The target is a putative low-complexity protein from Cyanophyceae.

Target sequence: MKATLLKIAALSITLLSATPAFAQNPTHINQLIETNLCAACNLAGADLSGTHLIGADLRNADLSGANLQDVNLEGADLTGANLQGANLQGAYINSATLTRTNLEGVNLTDANLSFADLTDANLSAANLSNINLVGANLQDAVIPKEMLGLAQ

Starting binder sequence: DEEEEEEEEILEFMKEEIESLKEQYEEYKESGGLGPDRLRHFINRTEKLIKAFERILKTKKFSEEFEEEIEKLIKELKEFLEELEEELEEAEQ

Modelled complex:
């Protein structure tokens, strides 16, 4: 049990240091773009940069390693979604719901998360440079050490 | 005063969020894209924004003027929410 947990943790660290190459699911990408409704979809590794996904339903979606640079996810529901290692640089995520979202190793440089709900979100190893967190709810979120030091 | 400047900045962000929400709604309305699923999304977004604004009032004590302004914005959102709910009800008939 302990050795298995250490191996899983080591694998997670290795995956965070590389951009995972996942096969895109074009059916789910089309569904998201056409309907804005893609709960539990497989969007791993998808290139969604610059897209307008305002108010999208992405609950429990797999967005690991996705390119979401400059995406507009304002007001989106990402409850329970997996965004591990995704690129959200410059993204608009204001007023989004990110409750219990996996944001481990995510790039949130220059992102707007004002008024976002990050309750129980995992932001470990995330890059939060120049992030806007005005009004955000970080209750029980796991946050990077750099952010803790800045708060002191 | 740094506290008054902080309150004004937060209030401006709140007003911008409401404006953005309503502008996006009008865009879908104008394009004919307001089916029941889209209306449910706007309802959900409006409800979550109301919760976020209510949460700010709980995080620390603000000036009475600031708190009154937030309450007005929450009321505006609740009125918008009622409008959305009426539209959804009509669309599902």
């Amino acid at each position: 049990m302990k050795a298995t947990l250490l191996k899983i943790a080591a694998l997670s660290i290795t995956l965070l240091s590389a951009t995972p190459a996942f096969a895109q699911n074009p059916t789910h990408i089309n569904q998201l773009i056409e309907t804005n409704l893609c709960a539990a979809c497989n969007l791993a590794g998808a290139d969604l940069s610059g897209t307008h996904l305002i108010g999208a339903d992405l609950r429990n979606a797999d967005l690991s390693g996705a390119n979401l640079q400059d995406v507009n996810l304002e007001g989106a529901d990402l409850t329970g979604a997996n965004l591990q290692g995704a690129n959200l640089q410059g993204a608009y995520i204001n007023s989004a719901t990110l409750t219990r979202t996996n944001l481990e190793g995510v790039n949130l440089t220059d992102a707007n998360l004002s008024f976002a709900d990050l309750t129980d979100a995992n932001l470990s190893a995330a890059n939060l440079s120049n992030i806007n967190l005005v009004g955000a709810n970080l209750q029980d979120a796991v946050i990077p050490k750099e952010m803790l030091g800045l708060a002191q | 005063d740094e506290e008054e400047e902080e309150e004004e900045e937060i209030l401006e962000f709140m007003k911008e969020e409401i404006e953005s929400l309503k502008e996006q709604y009008e865009e879908y309305k104008e394009s004919g894209g307001l089916g029941p699923d889209r209306l449910r999304h706007f309802i959900n977004r409006t409800e979550k924004l109301i919760k976020a604004f209510e949460r700010i009032l709980k995080t620390k004590k603000f000036s009475e003027e600031f708190e009154e302004e937030i309450e007005k914005l929450i009321k505006e959102l609740k009125e918008f929410l009622e409008e959305l709910e009426e539209e959804l009800e009509e669309a599902e008939q």

All structures here are computed rather than measured, so every verdict on binding is a prediction from a modelled interface.

## Binder positions 20 and 21

Q: What does Ser20Thr + Leu21Glu do to the starting design?

A: It is predicted to impair binding. Ser20, on the binder's first helix, hydrogen-bonds to target Glu74, while Leu21 has no steady target contact. The mutant cannot be placed reliably, and either mutation could be responsible.

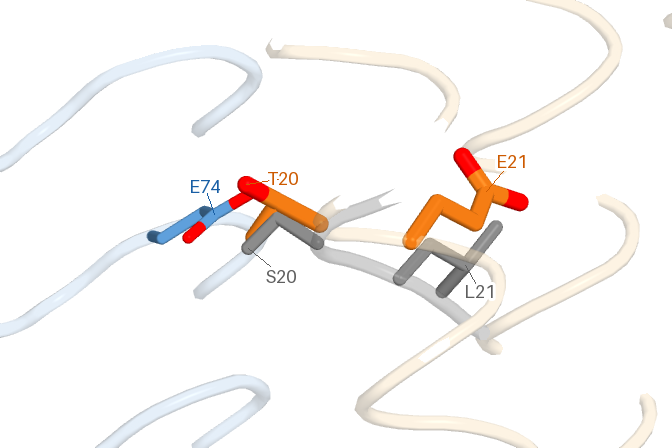
Ser20Thr + Leu21Glu near target Glu74, with old side chains gray, new ones orange and target residues blue. In every panel, a dashed line is a polar contact in that particular model; the description keeps to bonds found in a majority of the models.

## Binder position 53

Q: How does Phe53Thr fare?

A: The modelled interaction gets weaker. Phe53, on the second helix, rests against target Phe115, and with threonine no dependable pose emerges. A small polar side chain probably cannot replace that aromatic contact.

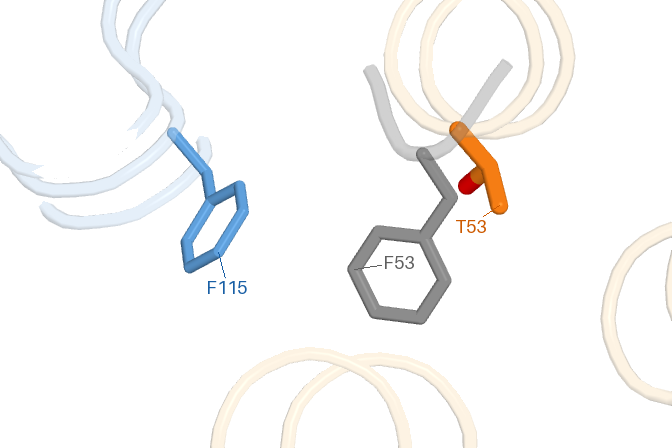
Phe53Thr beside target Phe115.

## Binder position 48

Q: What comes of Lys48Asn?

A: Predicted binding is about the same. Asparagine keeps the hydrogen bond to target Thr97 but loses lysine's packing there, suggesting that the long chain adds little. The starting design remains the current lead.

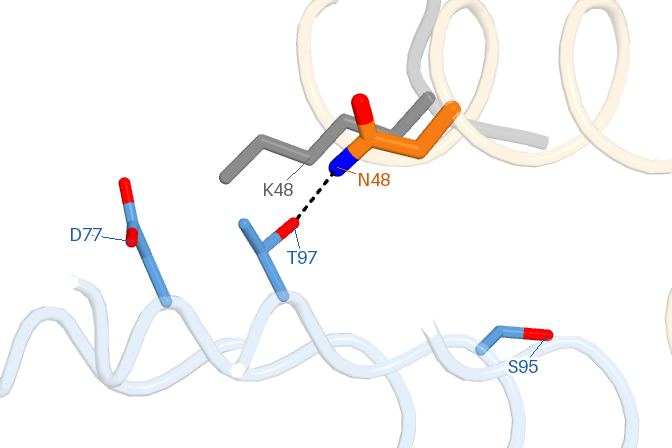
Lys48Asn with target Asp77, Ser95 and Thr97.

## Binder position 55

Q: What is the effect of Arg55Gln?

A: This mutation is predicted to impair binding. Arg55 lies against target Asn137, and the glutamine mutant has no trustworthy placement. Arginine's reach or charge may matter here.

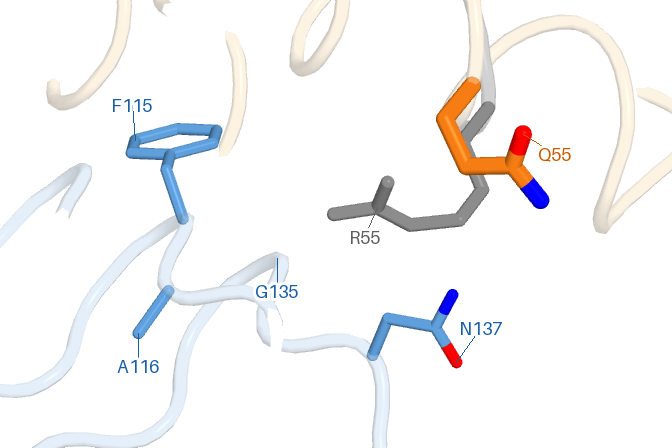
Arg55Gln with target Phe115, Ala116, Gly135 and Asn137.

## Binder position 41

Q: What happens with His41Gly?

A: The modelled interaction gets much stronger, making this the current lead. His41, on the second helix, hydrogen-bonds to the backbone of target Gly55 and contacts Asp57. Glycine only grazes target Asn36, Ile54 and Gly55, but removing the ring seems to let the binder reseat.

Binder Tyr28 gains a hydrogen bond to target His52, binder Arg38 gains one to the target's Ile33 backbone, and binder Asp37 meets target Thr35. These apparently outweigh lost contacts from binder Glu17, Ser20 and Gln24 to target Ser95, Glu74 and Ile54, respectively.

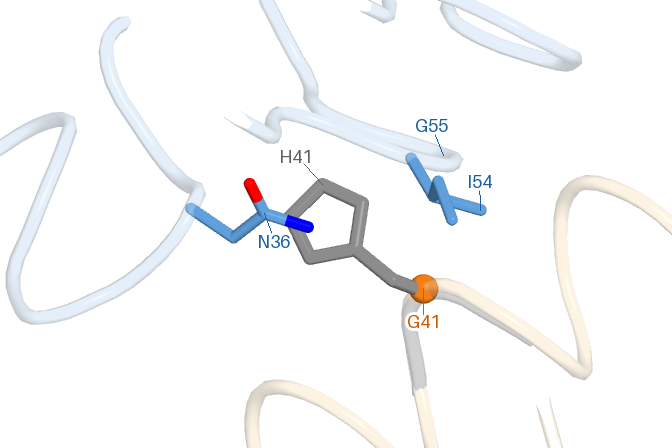
His41Gly near target Asn36, Ile54 and Gly55, with the old binder laid onto the new pose.

## Binder positions 17 and 28

Q: How does Glu17Lys + Tyr28Glu compare with the current lead?

A: Predicted binding is greatly impaired, and the pose becomes uncertain. Glu17 hydrogen-bonds to target Asn94 and touches Phe115, though it sits near the like-charged Glu74. Lysine might relieve that repulsion, but the mutant replaces both Glu17 and the tyrosine that bonds to target His52, so the cause is unresolved.

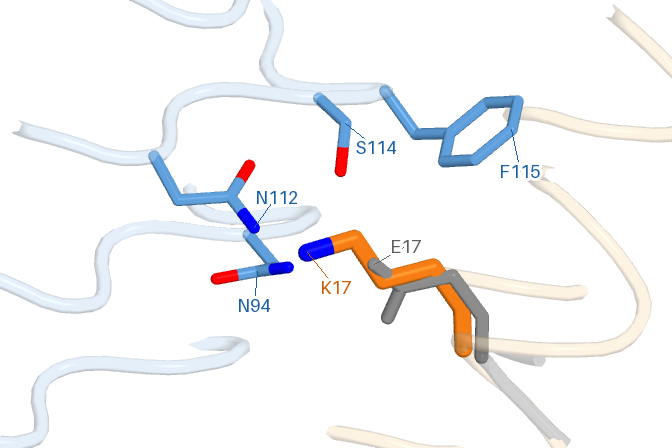
Glu17Lys near target Asn94, Asn112, Ser114 and Phe115, with the mutant laid onto the earlier pose.

## Binder position 24

Q: What does Gln24Ile do?

A: The modelled interaction gets far weaker. The first helix trades a hydrogen bond to target Glu74 for nonpolar contact with Ile54. Although binder Glu17 no longer sits close to Glu74, the result suggests that this carboxylate prefers a polar neighbour at position 24.

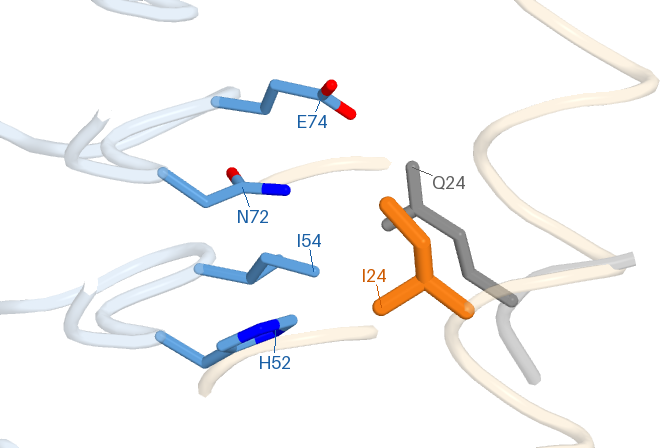
Gln24Ile with target His52, Ile54, Asn72 and Glu74.

## Binder position 45

Q: Where does Arg45Ser leave the design?

A: Predicted binding is essentially unchanged, so the current lead stays. Arg45 forms a salt bridge with target Glu74 and covers Ile54 and Gly75, which serine only skims. Binder Tyr28 also loses its hydrogen bond. New contacts may compensate: binder Lys48 pairs with target Asp77 and Thr97, and binder Gln24 reaches target Ile54.

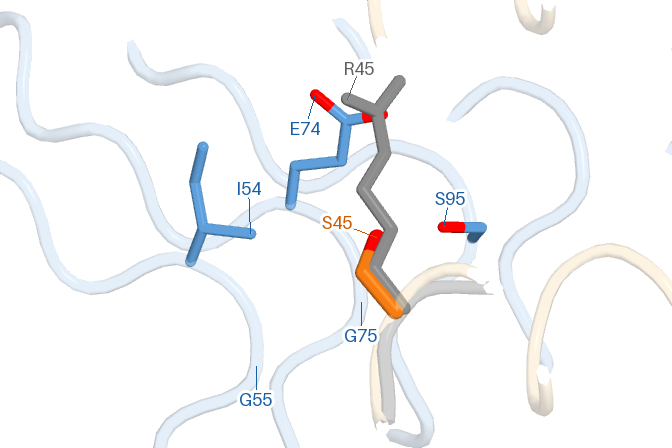
Arg45Ser with target Ile54, Gly55, Glu74, Gly75 and Ser95.

## Binder positions 13 and 14

Q: What follows from Phe13Tyr + Met14Gln?

A: The pair is predicted to impair binding severely, leaving no credible pose. Both original residues press against target Phe115, and Phe13 also touches Val134. Adding polar groups probably suits this hydrophobic patch poorly, though their separate effects are unknown.

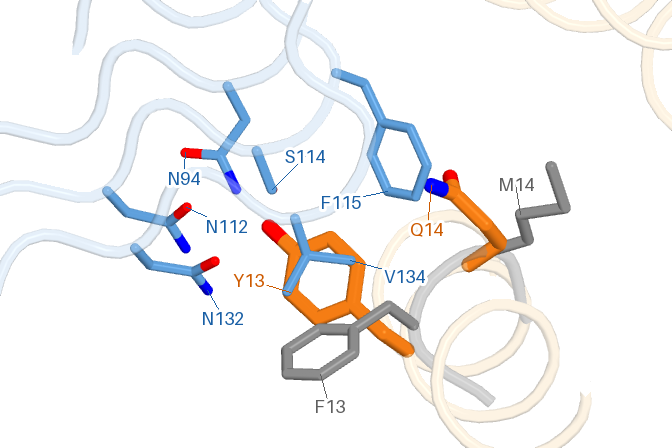
Phe13Tyr + Met14Gln near target Phe115, Val134 and their neighbours, with the mutant laid onto the earlier pose.

## Binder positions 17 and 38

Q: How does Glu17Met + Arg38His turn out?

A: The modelled interaction weakens sharply, and the binder's placement is unreliable. Methionine cannot reproduce Glu17's hydrogen bond to target Asn94. Histidine may be too short for Arg38's bonds to target Asn36 and the Ile33 backbone. Either loss could explain the result.

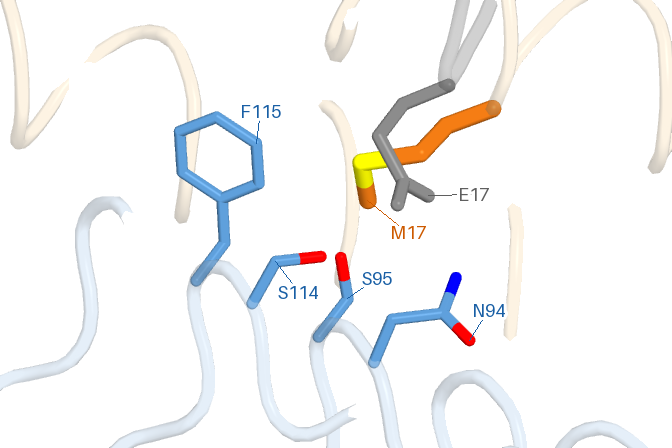
Glu17Met with target Asn94, Ser95, Ser114 and Phe115.

## Binder position 44

Q: What does Asn44Glu change?

A: It is predicted to impair binding greatly. Both side chains touch target Gly55, but only asparagine hydrogen-bonds to its backbone. The likely explanation is that an amide can donate to a backbone carbonyl, whereas a carboxylate cannot.

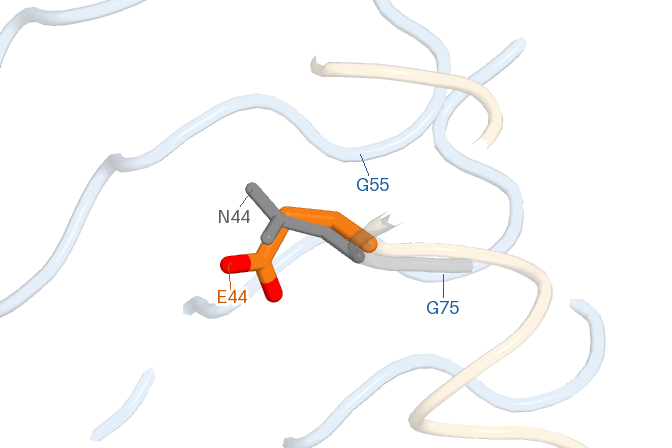
Asn44Glu with target Gly55 and Gly75.

## Binder positions 10 and 20

Q: What happens with Ile10Tyr + Ser20Phe?

A: The modelled interaction becomes much weaker. Position 10 stays marginal, shifting from target Phe115 and Val134 toward Val134 and Gly135. Phe20 leans on target Glu74, which serine only brushes, and binder Glu17 is no longer close to that charge. A ring may crowd the carboxylate, but the contacts do not clearly explain the drop.

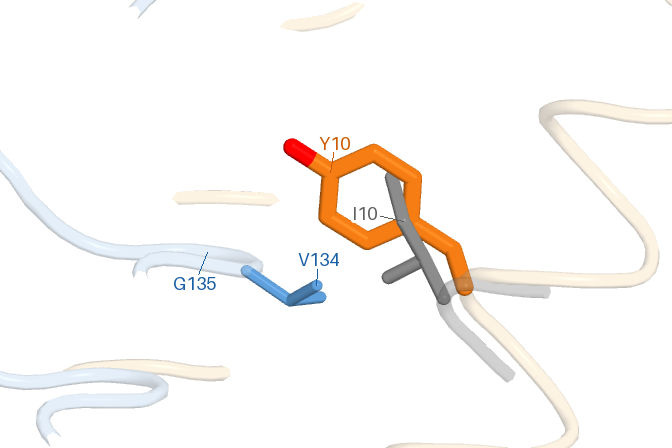
Ile10Tyr with target Val134 and Gly135.

## Binder positions 24 and 53

Q: How does Gln24Arg + Phe53Glu perform?

A: Predicted binding suffers badly, with no convincing pose. Arginine could in principle replace Gln24's bond to target Glu74, but glutamate puts a charge where Phe53 meets target Phe115. Both positions have already proved sensitive alone, so either may contribute.

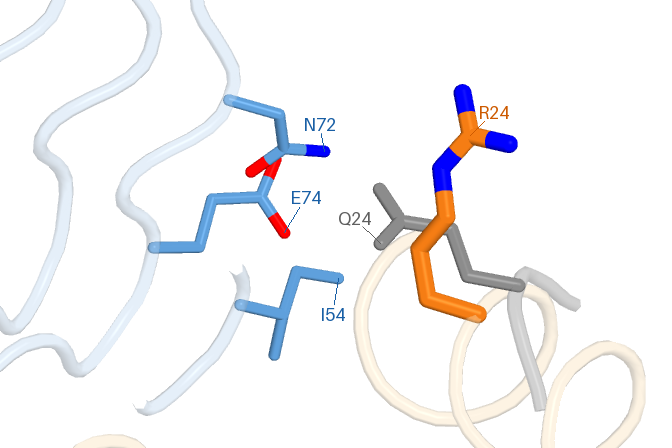
Gln24Arg with target Ile54, Asn72 and Glu74.

## Binder positions 17 and 48

Q: What is the result of Glu17Thr + Lys48Ala?

A: The modelled interaction gets far weaker, and the pose is in doubt. Shorter side chains may fall short of target Asn94 and Phe115 from position 17, and of Gly75, Ala76 and Asp77 from position 48. Every Glu17 replacement has come with another mutation, so its own importance remains unproven.

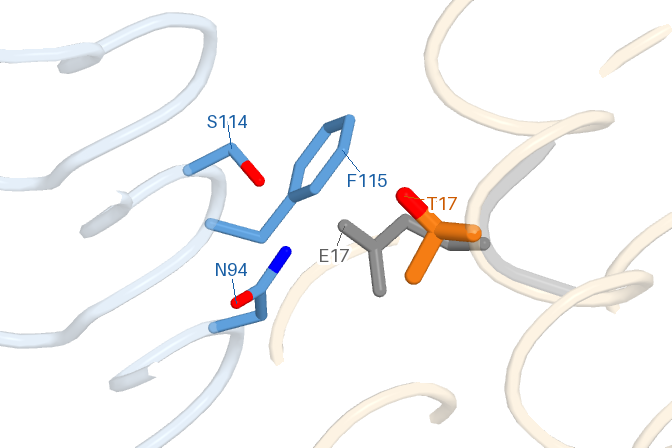
Glu17Thr near target Asn94, Ser114 and Phe115, with the mutant laid onto the earlier pose.

## Binder position 14

Q: What does Met14Arg do on its own?

A: It is predicted to impair binding heavily. Methionine's contact with target Phe115 gives way to an unreliable pose. As with the earlier glutamine mutant, this suggests that the site favors a nonpolar side chain.

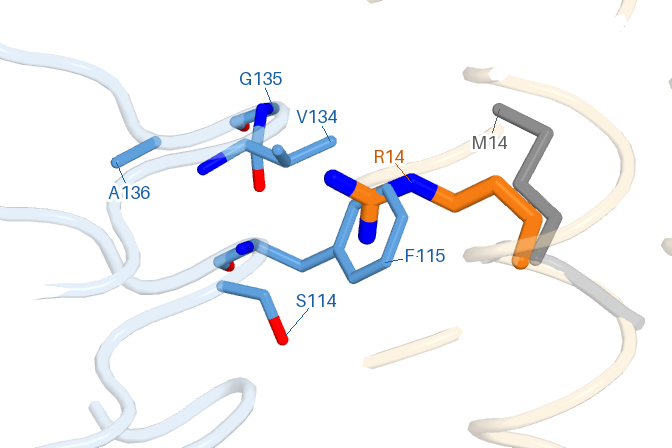
Met14Arg near target Phe115, Val134 and their neighbours, with the mutant laid onto the earlier pose.

## Binder positions 45 and 49

Q: What comes of Arg45Trp + Leu49Met?

A: The pair is predicted to improve binding and becomes the current lead. Tryptophan gives up the salt bridge but still covers target Ile54, Glu74 and Gly75, a surface that may suit a flat ring. Leu49's contact with target Phe115 gives way to Met49's faint one with Ser95.

Binder Glu17 moves its hydrogen bond from target Asn94 to Ser95, leaving Phe115 and the repulsive Glu74. Binder Lys48 and Ile56 gain contact with target Ser95 and Gly135, respectively. Neither mutation can be credited alone.

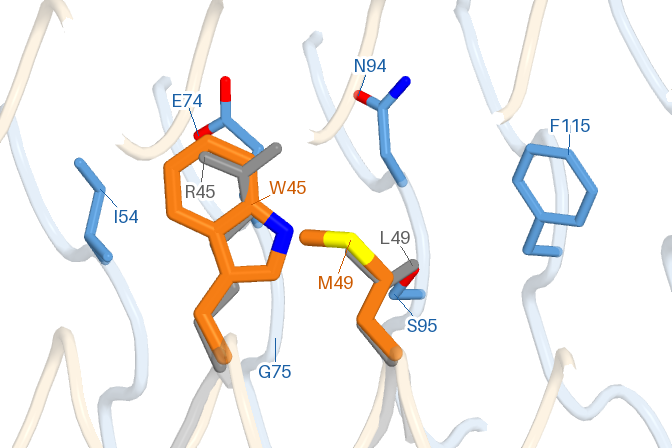
Arg45Trp + Leu49Met with target Ile54, Glu74, Gly75, Asn94, Ser95 and Phe115.

## Binder positions 41 and 49

Q: How does Gly41Ser + Met49Gln fare?

A: The modelled interaction gets much weaker. Gln49, like methionine, hardly reaches target Ser95. Ser41 bonds to target Asn36 and touches Gly55, but binder Arg38 loses its hydrogen bonds and binder Asp37 leaves target Thr35. Binder Glu17 and Gln24 gain bonds to target Asn94 and Asn72, although Glu17 again nears target Glu74. Even a small side chain at 41 may disturb the fit, but Gln49 could contribute.

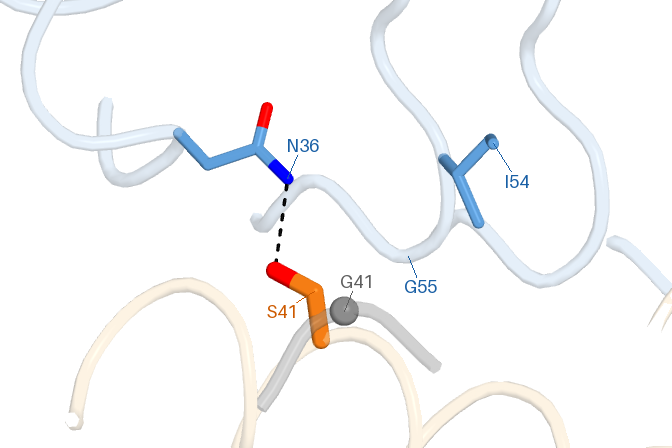
Gly41Ser with target Asn36, Ile54 and Gly55.

## What the predictions favor

The best design carries His41Gly + Arg45Trp + Leu49Met. It has a confidently modelled interface and is predicted to bind far better than the start.

Final binder sequence: DEEEEEEEEILEFMKEEIESLKEQYEEYKESGGLGPDRLRGFINWTEKMIKAFERILKTKKFSEEFEEEIEKLIKELKEFLEELEEELEEAEQ

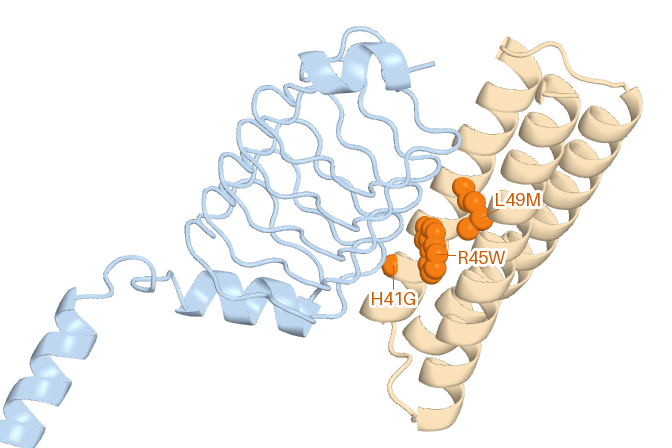
The whole final complex, with the target pale blue, the binder pale orange and side chains that differ from the start as orange spheres.

The predictions favor hydrophobic cover for target Phe115, supplied by binder Phe13, Met14, Ala52, Phe53 and Ile56. Near target Gly55, they favor glycine at binder position 41 and an amide at 44. Binder Arg38 reaches target Ile33 and Asn36, while binder Arg55 meets target Gly135 and Asn137. Tryptophan at 45, alongside Met49, suits the surface around target Ile54 and Gly75, where a salt bridge to Glu74 appears dispensable.

Binder Glu17 and Gln24 are safest retained, while position 48 tolerates asparagine in the starting design. The changes to avoid are polar or charged replacements at 14 and 53, bulk at 41, a carboxylate at 44, isoleucine at 24 and glutamine at 55.